# Substitutions in an antibody Fv against an excisionase family DNA binding protein

An arginine in a loop just past the end of a helix is the most distinctive residue of this site, where both antibody chains meet it. The target is an excisionase family DNA binding protein from Pseudonocardiaceae, possibly a single domain of it. All structures and binding outcomes here are computed, and none is measured.

Target sequence: MSLEVLNNSIRDDRVEPEDEPCRTDLPRPIVLTVKEACQVLRISRWTLYDLIRARAIETITIGRSRRIPVSSVSKYIERRLAEDLQ

Starting Fv: VH: EVKLVESGGGLVKLGGSLKLSCAASGFTFSNLVLSWVRQTPEKRLELVAAINPDGSSTYYPDTVKGLFTISRDNAKNTLYLQMSRLKSEDTALYYCTRLFQLGGSLEFFHYWGQGTSVTVSS VL: DIVLTQSTSSLSASLGDRVTITCRASQDISSYLSWYQQRPDGTVKLLIYYAFFLRSGVPSRFSGSGSGTDYSLTITNLEQEDIATYFCQQSYSPYTLTFGGGTKLEIK

Here is the predicted structure of the unmutated complex.
Amino acid sequence: MSLEVLNNSIRDDRVEPEDEPCRTDLPRPIVLTVKEACQVLRISRWTLYDLIRARAIETITIGRSRRIPVSSVSKYIERRLAEDLQ
Amino acid sequence: EVKLVESGGGLVKLGGSLKLSCAASGFTFSNLVLSWVRQTPEKRLELVAAINPDGSSTYYPDTVKGLFTISRDNAKNTLYLQMSRLKSEDTALYYCTRLFQLGGSLEFFHYWGQGTSVTVSS
Amino acid sequence: DIVLTQSTSSLSASLGDRVTITCRASQDISSYLSWYQQRPDGTVKLLIYYAFFLRSGVPSRFSGSGSGTDYSLTITNLEQEDIATYFCQQSYSPYTLTFGGGTKLEIK
Repeated sequence: MSLEVLNNSIRDDRVEPEDEPCRTDLPRPIVLTVKEACQVLRISRWTLYDLIRARAIETITIGRSRRIPVSSVSKYIERRLAEDLQ
Repeated sequence: EVKLVESGGGLVKLGGSLKLSCAASGFTFSNLVLSWVRQTPEKRLELVAAINPDGSSTYYPDTVKGLFTISRDNAKNTLYLQMSRLKSEDTALYYCTRLFQLGGSLEFFHYWGQGTSVTVSS
Repeated sequence: DIVLTQSTSSLSASLGDRVTITCRASQDISSYLSWYQQRPDGTVKLLIYYAFFLRSGVPSRFSGSGSGTDYSLTITNLEQEDIATYFCQQSYSPYTLTFGGGTKLEIK
């Protein structure tokens, strides 16, 4: 039994496989594109926008482009790590 | 405070059996993927079992498949590892761990117990 | 399986130094890499996840970098409490999660 089977035992709302990460080999970025944030979090664009609408992940606008600060991604992950603490 | 406390380790003969326990507190046990990671005498780390929140799905690497059984009792906040037909290669320090899952993918081990030592002797 | 190689098994450094520990994957793992600290008493803590995200509560003197197959953990302003063995771990594979062989850090 592989880890893939274990992963599939939970309702799956993950992003379908897309291109490889385009910027993970750079020095620590300050902001991510929508695509990069989806890749880091392993979620769909739809799920990311739901999180943004719910204000679970804060974003900024640079010109016409939405960007997700690395700090917003880390805050979200740390909140998820803390959710089950008593 | 998250606590994971392993017990049940010890000296066991080749071909023998041993059941490890991990008592957990400080978090909602039933929501989480739990796992066992062992460290060999050569200091190599290896995931040897994982179990989903309700216990319905399990994982084992080929090295222990059919020999180890992971289980959980969510009412007692306890994780178990039943080990059978033990070999010298199973000598290791066994850690109880929480395995973080994000977006359906298993990512990393964010809490570790202190470990319980298993020595398999001829 | 994806093999992670930490080519340096042991290193020594002085307090206040900057040290870098490397981890090479047998294939591109797309930054799905974590770093752990195992202290001499056996306690293990997650330091870095997704190659460069610092776990809450970890001192900012720790940082991660790299991409593709080559990753590094950097510790600046080395302190006595940093005596430990450091392990990398990948989560790219859907079949297994694997660890590097470890790098033991000693302070002169």

Numbering runs sequentially along each chain. Each design is built on the reference, the best design so far, and compared with it.

## Design 1: light-chain R55F and Y95N

Introducing light-chain R55F and Y95N is predicted to lower binding. In the reference, R55 in CDR-L2 forms a salt bridge with target E78 and lies against L81, while Y95 in CDR-L3 only grazes target L3 and E4. The variant has no reliable pose. Phenylalanine cannot pair with a carboxylate, so the lost salt bridge is a plausible but unisolated cause.

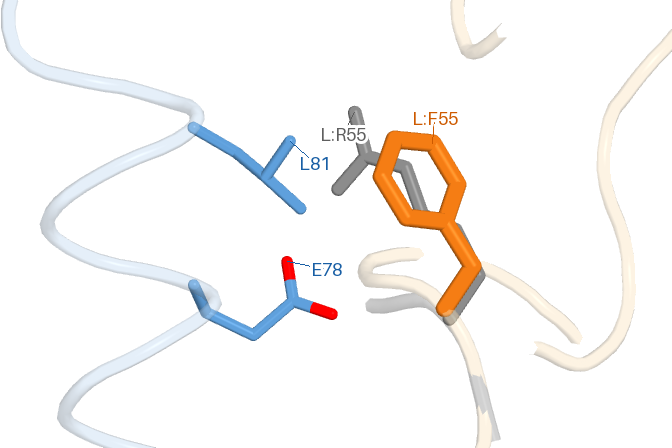
Light-chain R55F, laid onto the reference pose near target E78 and L81, with the old side chain gray, the new one orange and target residues blue. Dashes in these pictures mark polar contacts in a single prediction; only those that persist from model to model count as bonds in the text.

## Design 2: heavy-chain Y59F and F100L

With heavy-chain Y59F and F100L, predicted binding stays about level. Y59 in CDR-H2 rests on target S2, L3 and L6, whereas phenylalanine finds no lasting contact. In CDR-H3, leucine at 100 keeps the packing on target R80 and L81, and other contacts of the loop rearrange. The reference stands.

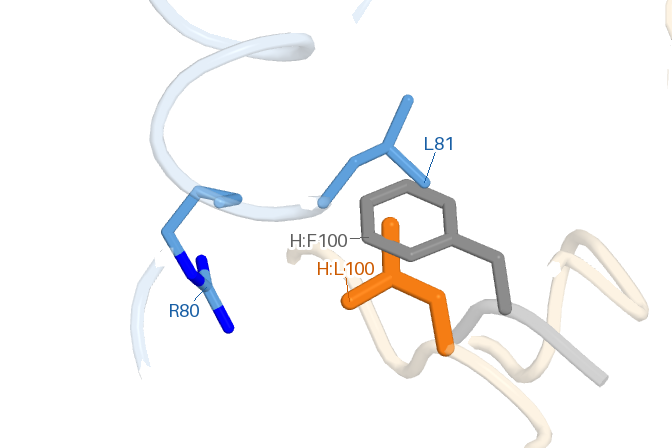
Heavy-chain F100L with target R80 and L81.

## Design 3: light-chain D28A and S56T

Relative to the reference, light-chain D28A and S56T make the modelled interaction neither stronger nor weaker. Alanine removes a CDR-L1 negative charge near target E20. Threonine in CDR-L2 keeps the backbone hydrogen bond to target E78 and also bonds through its side chain. The pose shifts and contacts elsewhere are lost, possibly offsetting any benefit.

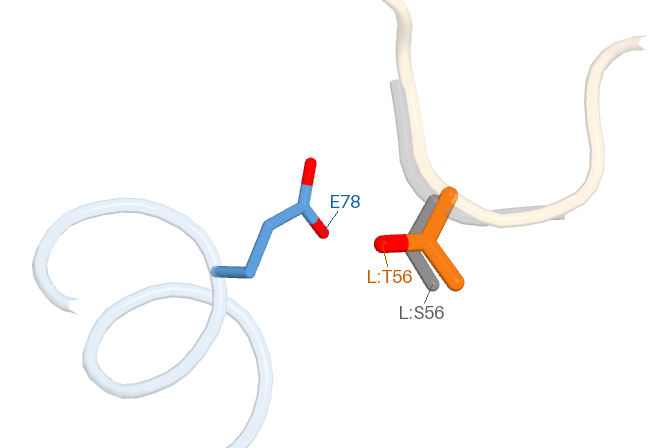
Light-chain S56T with target E78.

## Design 4: heavy-chain L102I and light-chain Y49F

The variant with heavy-chain L102I and light-chain Y49F roughly keeps the predicted strength of the reference. CDR-H3 position 102 trades target L41 for Y76. Framework position 49 loses its hydroxyl and its hydrogen bond to target E78 but stays against I77, suggesting that this bond is dispensable.

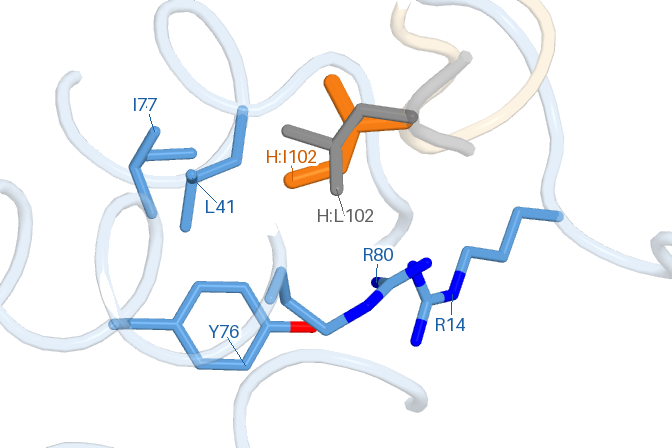
Heavy-chain L102I with target R14, L41, Y76, I77 and R80.

## Design 5: heavy-chain N31S and light-chain Y95Q

Heavy-chain N31S and light-chain Y95Q leave the computed interaction essentially unchanged. Serine, also small and polar, preserves the CDR-H1 hydrogen bond to target D84. Glutamine at 95 settles against target S2 and forms a backbone hydrogen bond with L3, for no net gain.

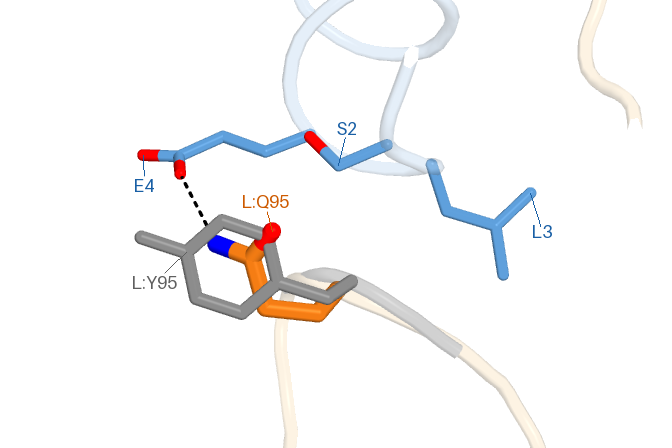
Light-chain Y95Q with target S2, L3 and E4.

## Design 6: heavy-chain Y59W and light-chain Y32H

Introducing heavy-chain Y59W and light-chain Y32H is expected to leave binding intact. Tryptophan loses the hold of Y59 on the target's N-terminus. Y32 in CDR-L1 hydrogen-bonds to the backbone of target Q39 and lies against R42. In a shifted pose, histidine does both and adds bonds to R42 and the V40 backbone, so another polar ring appears acceptable.

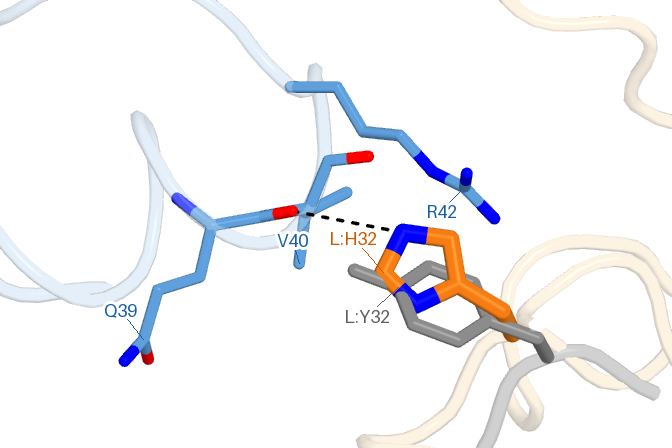
Light-chain Y32H with target Q39, V40 and R42.

## Design 7: heavy-chain Y59G and light-chain T96Q

For heavy-chain Y59G and light-chain T96Q, predicted binding moves neither up nor down. The pose shifts, and glycine only brushes target L6. CDR-L3 position 96 remains marginal, skimming target M1 instead of L3. Since phenylalanine, tryptophan and glycine are all tolerated at 59, its packing probably contributes little.

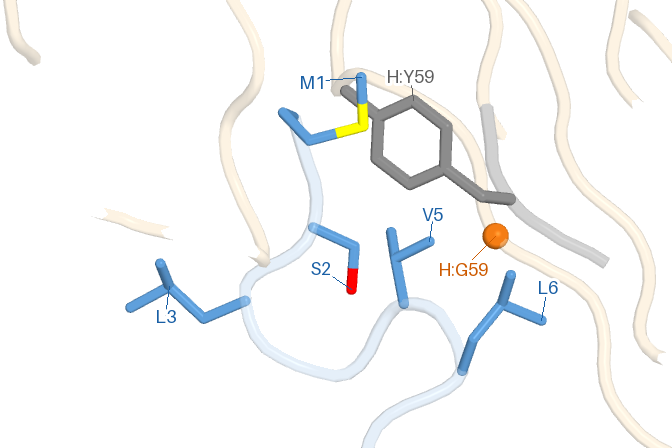
Heavy-chain Y59G with target M1, S2, L3, V5 and L6.

## Design 8: light-chain Y32L and Y49E

Relative to the reference, light-chain Y32L and Y49E make the predicted interaction far weaker. No dependable pose emerges. Leucine cannot make the side-chain hydrogen bond to target Q39, and glutamate would put a negative charge beside hydrophobic target I77 and acidic E78. Either change, or both, could be responsible.

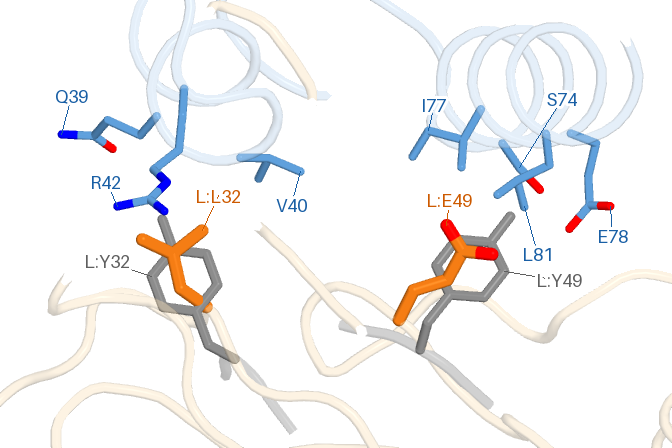
Light-chain Y32L and Y49E with target Q39, V40, R42, S74, I77, E78 and L81.

## Design 9: light-chain Y32F and Y95R

The variant with light-chain Y32F and Y95R loses predicted strength against the reference. Phenylalanine lies against target V40 and R42 but lacks the bond to Q39, and arginine at 95 makes no persistent contact. The behaviour of tyrosine, histidine, leucine and phenylalanine at 32 is consistent with a need for a hydrogen-bonding ring, although Y95R may contribute.

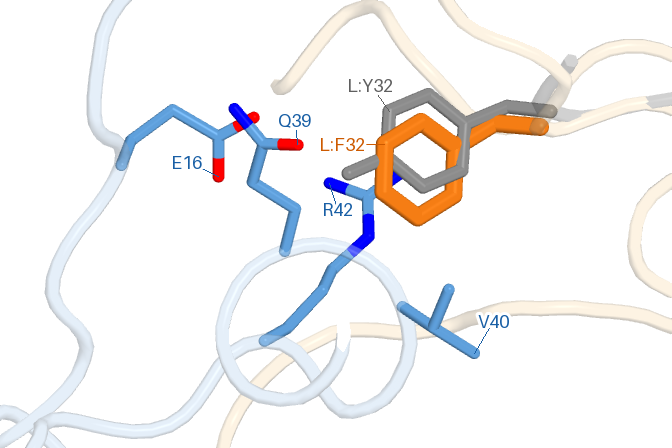
Light-chain Y32F with target E16, Q39, V40 and R42.

## Design 10: heavy-chain V33I and light-chain F52Y

Heavy-chain V33I and light-chain F52Y strengthen the modelled interaction. In CDR-H1, the larger isoleucine reaches target I10, where valine had no stable contact. The CDR-L2 ring at 52 moves from target P29 to R28. Heavy-chain V2 also gains packing on target L85, as do T28 and N31 on D84. This added packing may explain the gain, which cannot be assigned to either substitution. The design becomes the reference.

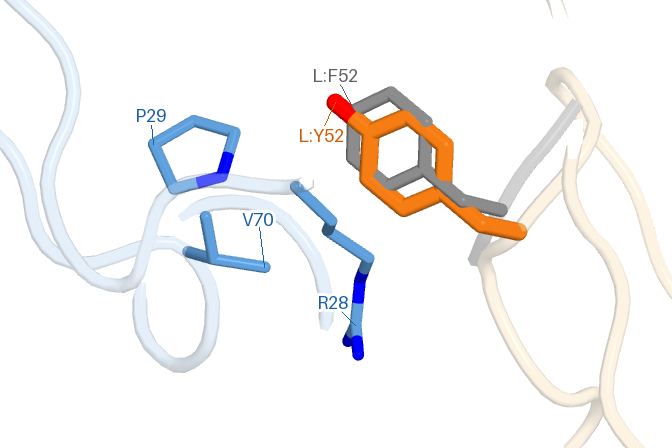
Light-chain F52Y with target R28, P29 and V70.

## Design 11: heavy-chain S105A and light-chain Y50I

Introducing heavy-chain S105A and light-chain Y50I is predicted to reduce binding. In CDR-H3, alanine still touches target R42 but loses the serine's hydrogen bond to it. Y50 in CDR-L2 spans target V40 and I77, whereas isoleucine reaches only V40. The pose shifts and CDR-H2 loses contacts with target S9 and I10, so several losses may add up.

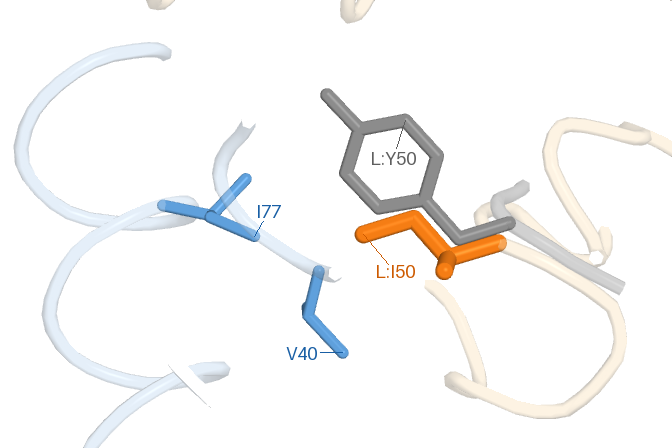
Light-chain Y50I with target V40 and I77.

## Design 12: heavy-chain F100L and light-chain P94N

With heavy-chain F100L and light-chain P94N, predicted binding goes down. Leucine again sits on target R80 and L81, and asparagine in CDR-L3 keeps the proline's packing and backbone bond with target E4. These local contacts do not explain the decline, but heavy-chain T28 and N31 lose contacts with target D84. F100L was tolerated in design 2, which points tentatively to P94N or the changed background.

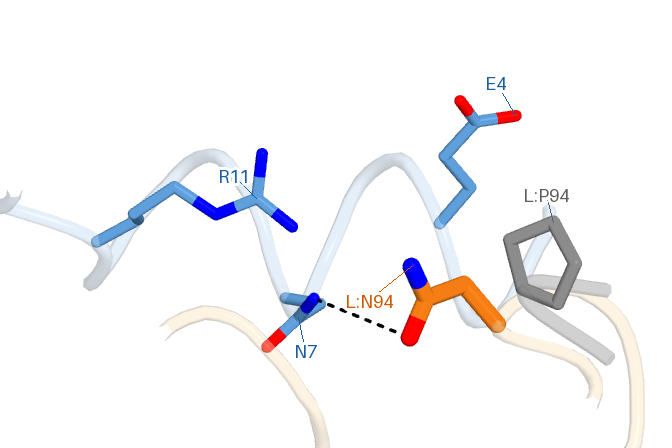
Light-chain P94N with target E4, N7 and R11.

## Design 13: heavy-chain G103R and light-chain Y95E

Relative to the reference, heavy-chain G103R and light-chain Y95E leave the computed interaction about as strong. G103 in CDR-H3 only skims the target, whereas arginine packs against target I43 and brings positive charge near R80. Glutamate keeps the backbone bond to target L3 that Y95 makes in this reference, but leaves S2. The pose shifts, and gains elsewhere may balance lost contacts with target D84.

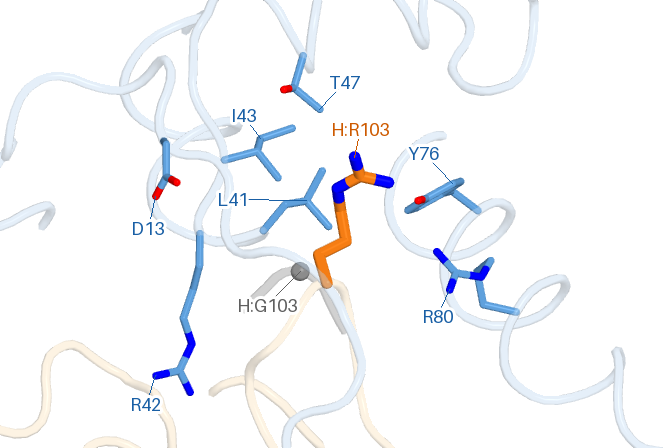
Heavy-chain G103R with target D13, L41, R42, I43, T47, Y76 and R80.

## Design 14: light-chain Y49F and Y92H

The variant with light-chain Y49F and Y92H gains predicted strength over the reference. Phenylalanine keeps target I77 but gives up L81 and the bond to E78. CDR-L3 position 92 only grazes target R42, before and after. In the shifted pose, heavy-chain E107 packs on R42 and light-chain Y52 returns to target P29, while heavy-chain I33 leaves target I10. The local contacts do not account for the gain, and Y49F brought none in design 4. The design becomes the reference.

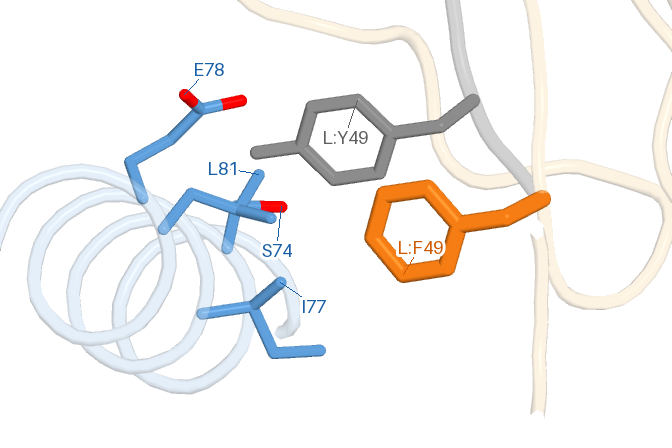
Light-chain Y49F with target S74, I77, E78 and L81.

## Design 15: heavy-chain F108L and light-chain F53M

Heavy-chain F108L and light-chain F53M weaken the predicted interaction. In CDR-H3, leucine scarcely reaches target L81, on which F108 rests. F53 in CDR-L2 covers target V40, V70, V73 and S74, but methionine retains only S74. The pose shifts, and heavy-chain L102 and E107 also lose packing. Broad rings probably cover these nonpolar surfaces better, though the two effects are not separated.

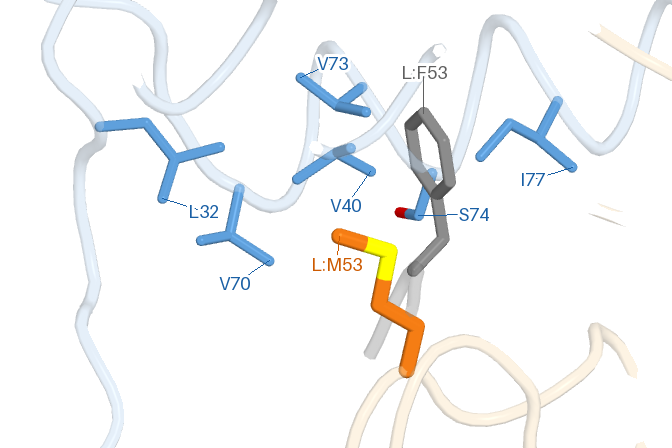
Light-chain F53M with target L32, V40, V70, V73, S74 and I77.

## The final design and what the target favors

Design 14 is the best overall, carrying heavy-chain V33I and light-chain Y49F, F52Y and Y92H. Its predicted binding is far better than that of the starting Fv, with moderate confidence in the modelled interface.

Final Fv: VH: EVKLVESGGGLVKLGGSLKLSCAASGFTFSNLILSWVRQTPEKRLELVAAINPDGSSTYYPDTVKGLFTISRDNAKNTLYLQMSRLKSEDTALYYCTRLFQLGGSLEFFHYWGQGTSVTVSS VL: DIVLTQSTSSLSASLGDRVTITCRASQDISSYLSWYQQRPDGTVKLLIFYAYFLRSGVPSRFSGSGSGTDYSLTITNLEQEDIATYFCQQSHSPYTLTFGGGTKLEIK

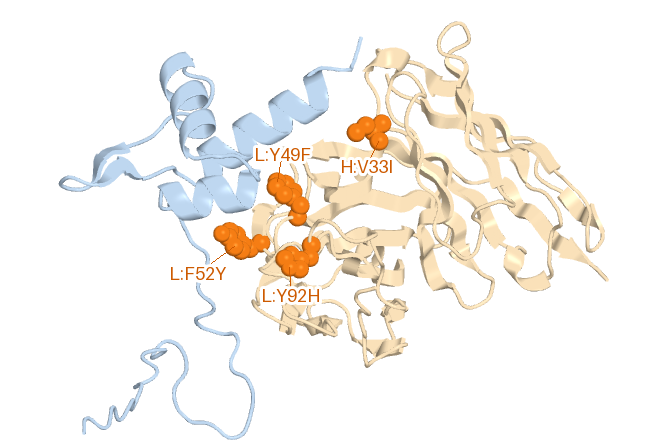
The final complex, with the target pale blue, the binder pale orange and side chains that differ from the start as orange spheres.

The predictions favor aromatic cover of the target's helices: light-chain F49 on I77, Y50 on V40, F53 on V40, V70, V73 and S74, and heavy-chain F108 on L81. Heavy-chain 100 and 102 add hydrophobic packing nearby.

They also favor matched polar partners. Target R42 pairs with acidic heavy-chain E107 and hydrogen-bonds with heavy-chain S105 and light-chain S91, while a polar ring at light-chain 32 binds the target Q39 backbone. Light-chain R55 pairs with target E78, and heavy-chain R98 with D84. CDR-H1 holds the target's C-terminus, largely through backbone bonds. Heavy-chain 59, which faces the N-terminus, appears permissive.

Although every substitution was tested in a pair, the predictions argue against an acid at light-chain 49, removing the charge at light-chain 55, a nonpolar residue at light-chain 32, and replacing the rings at light-chain 50 and 53 or heavy-chain 108 with nonaromatic side chains.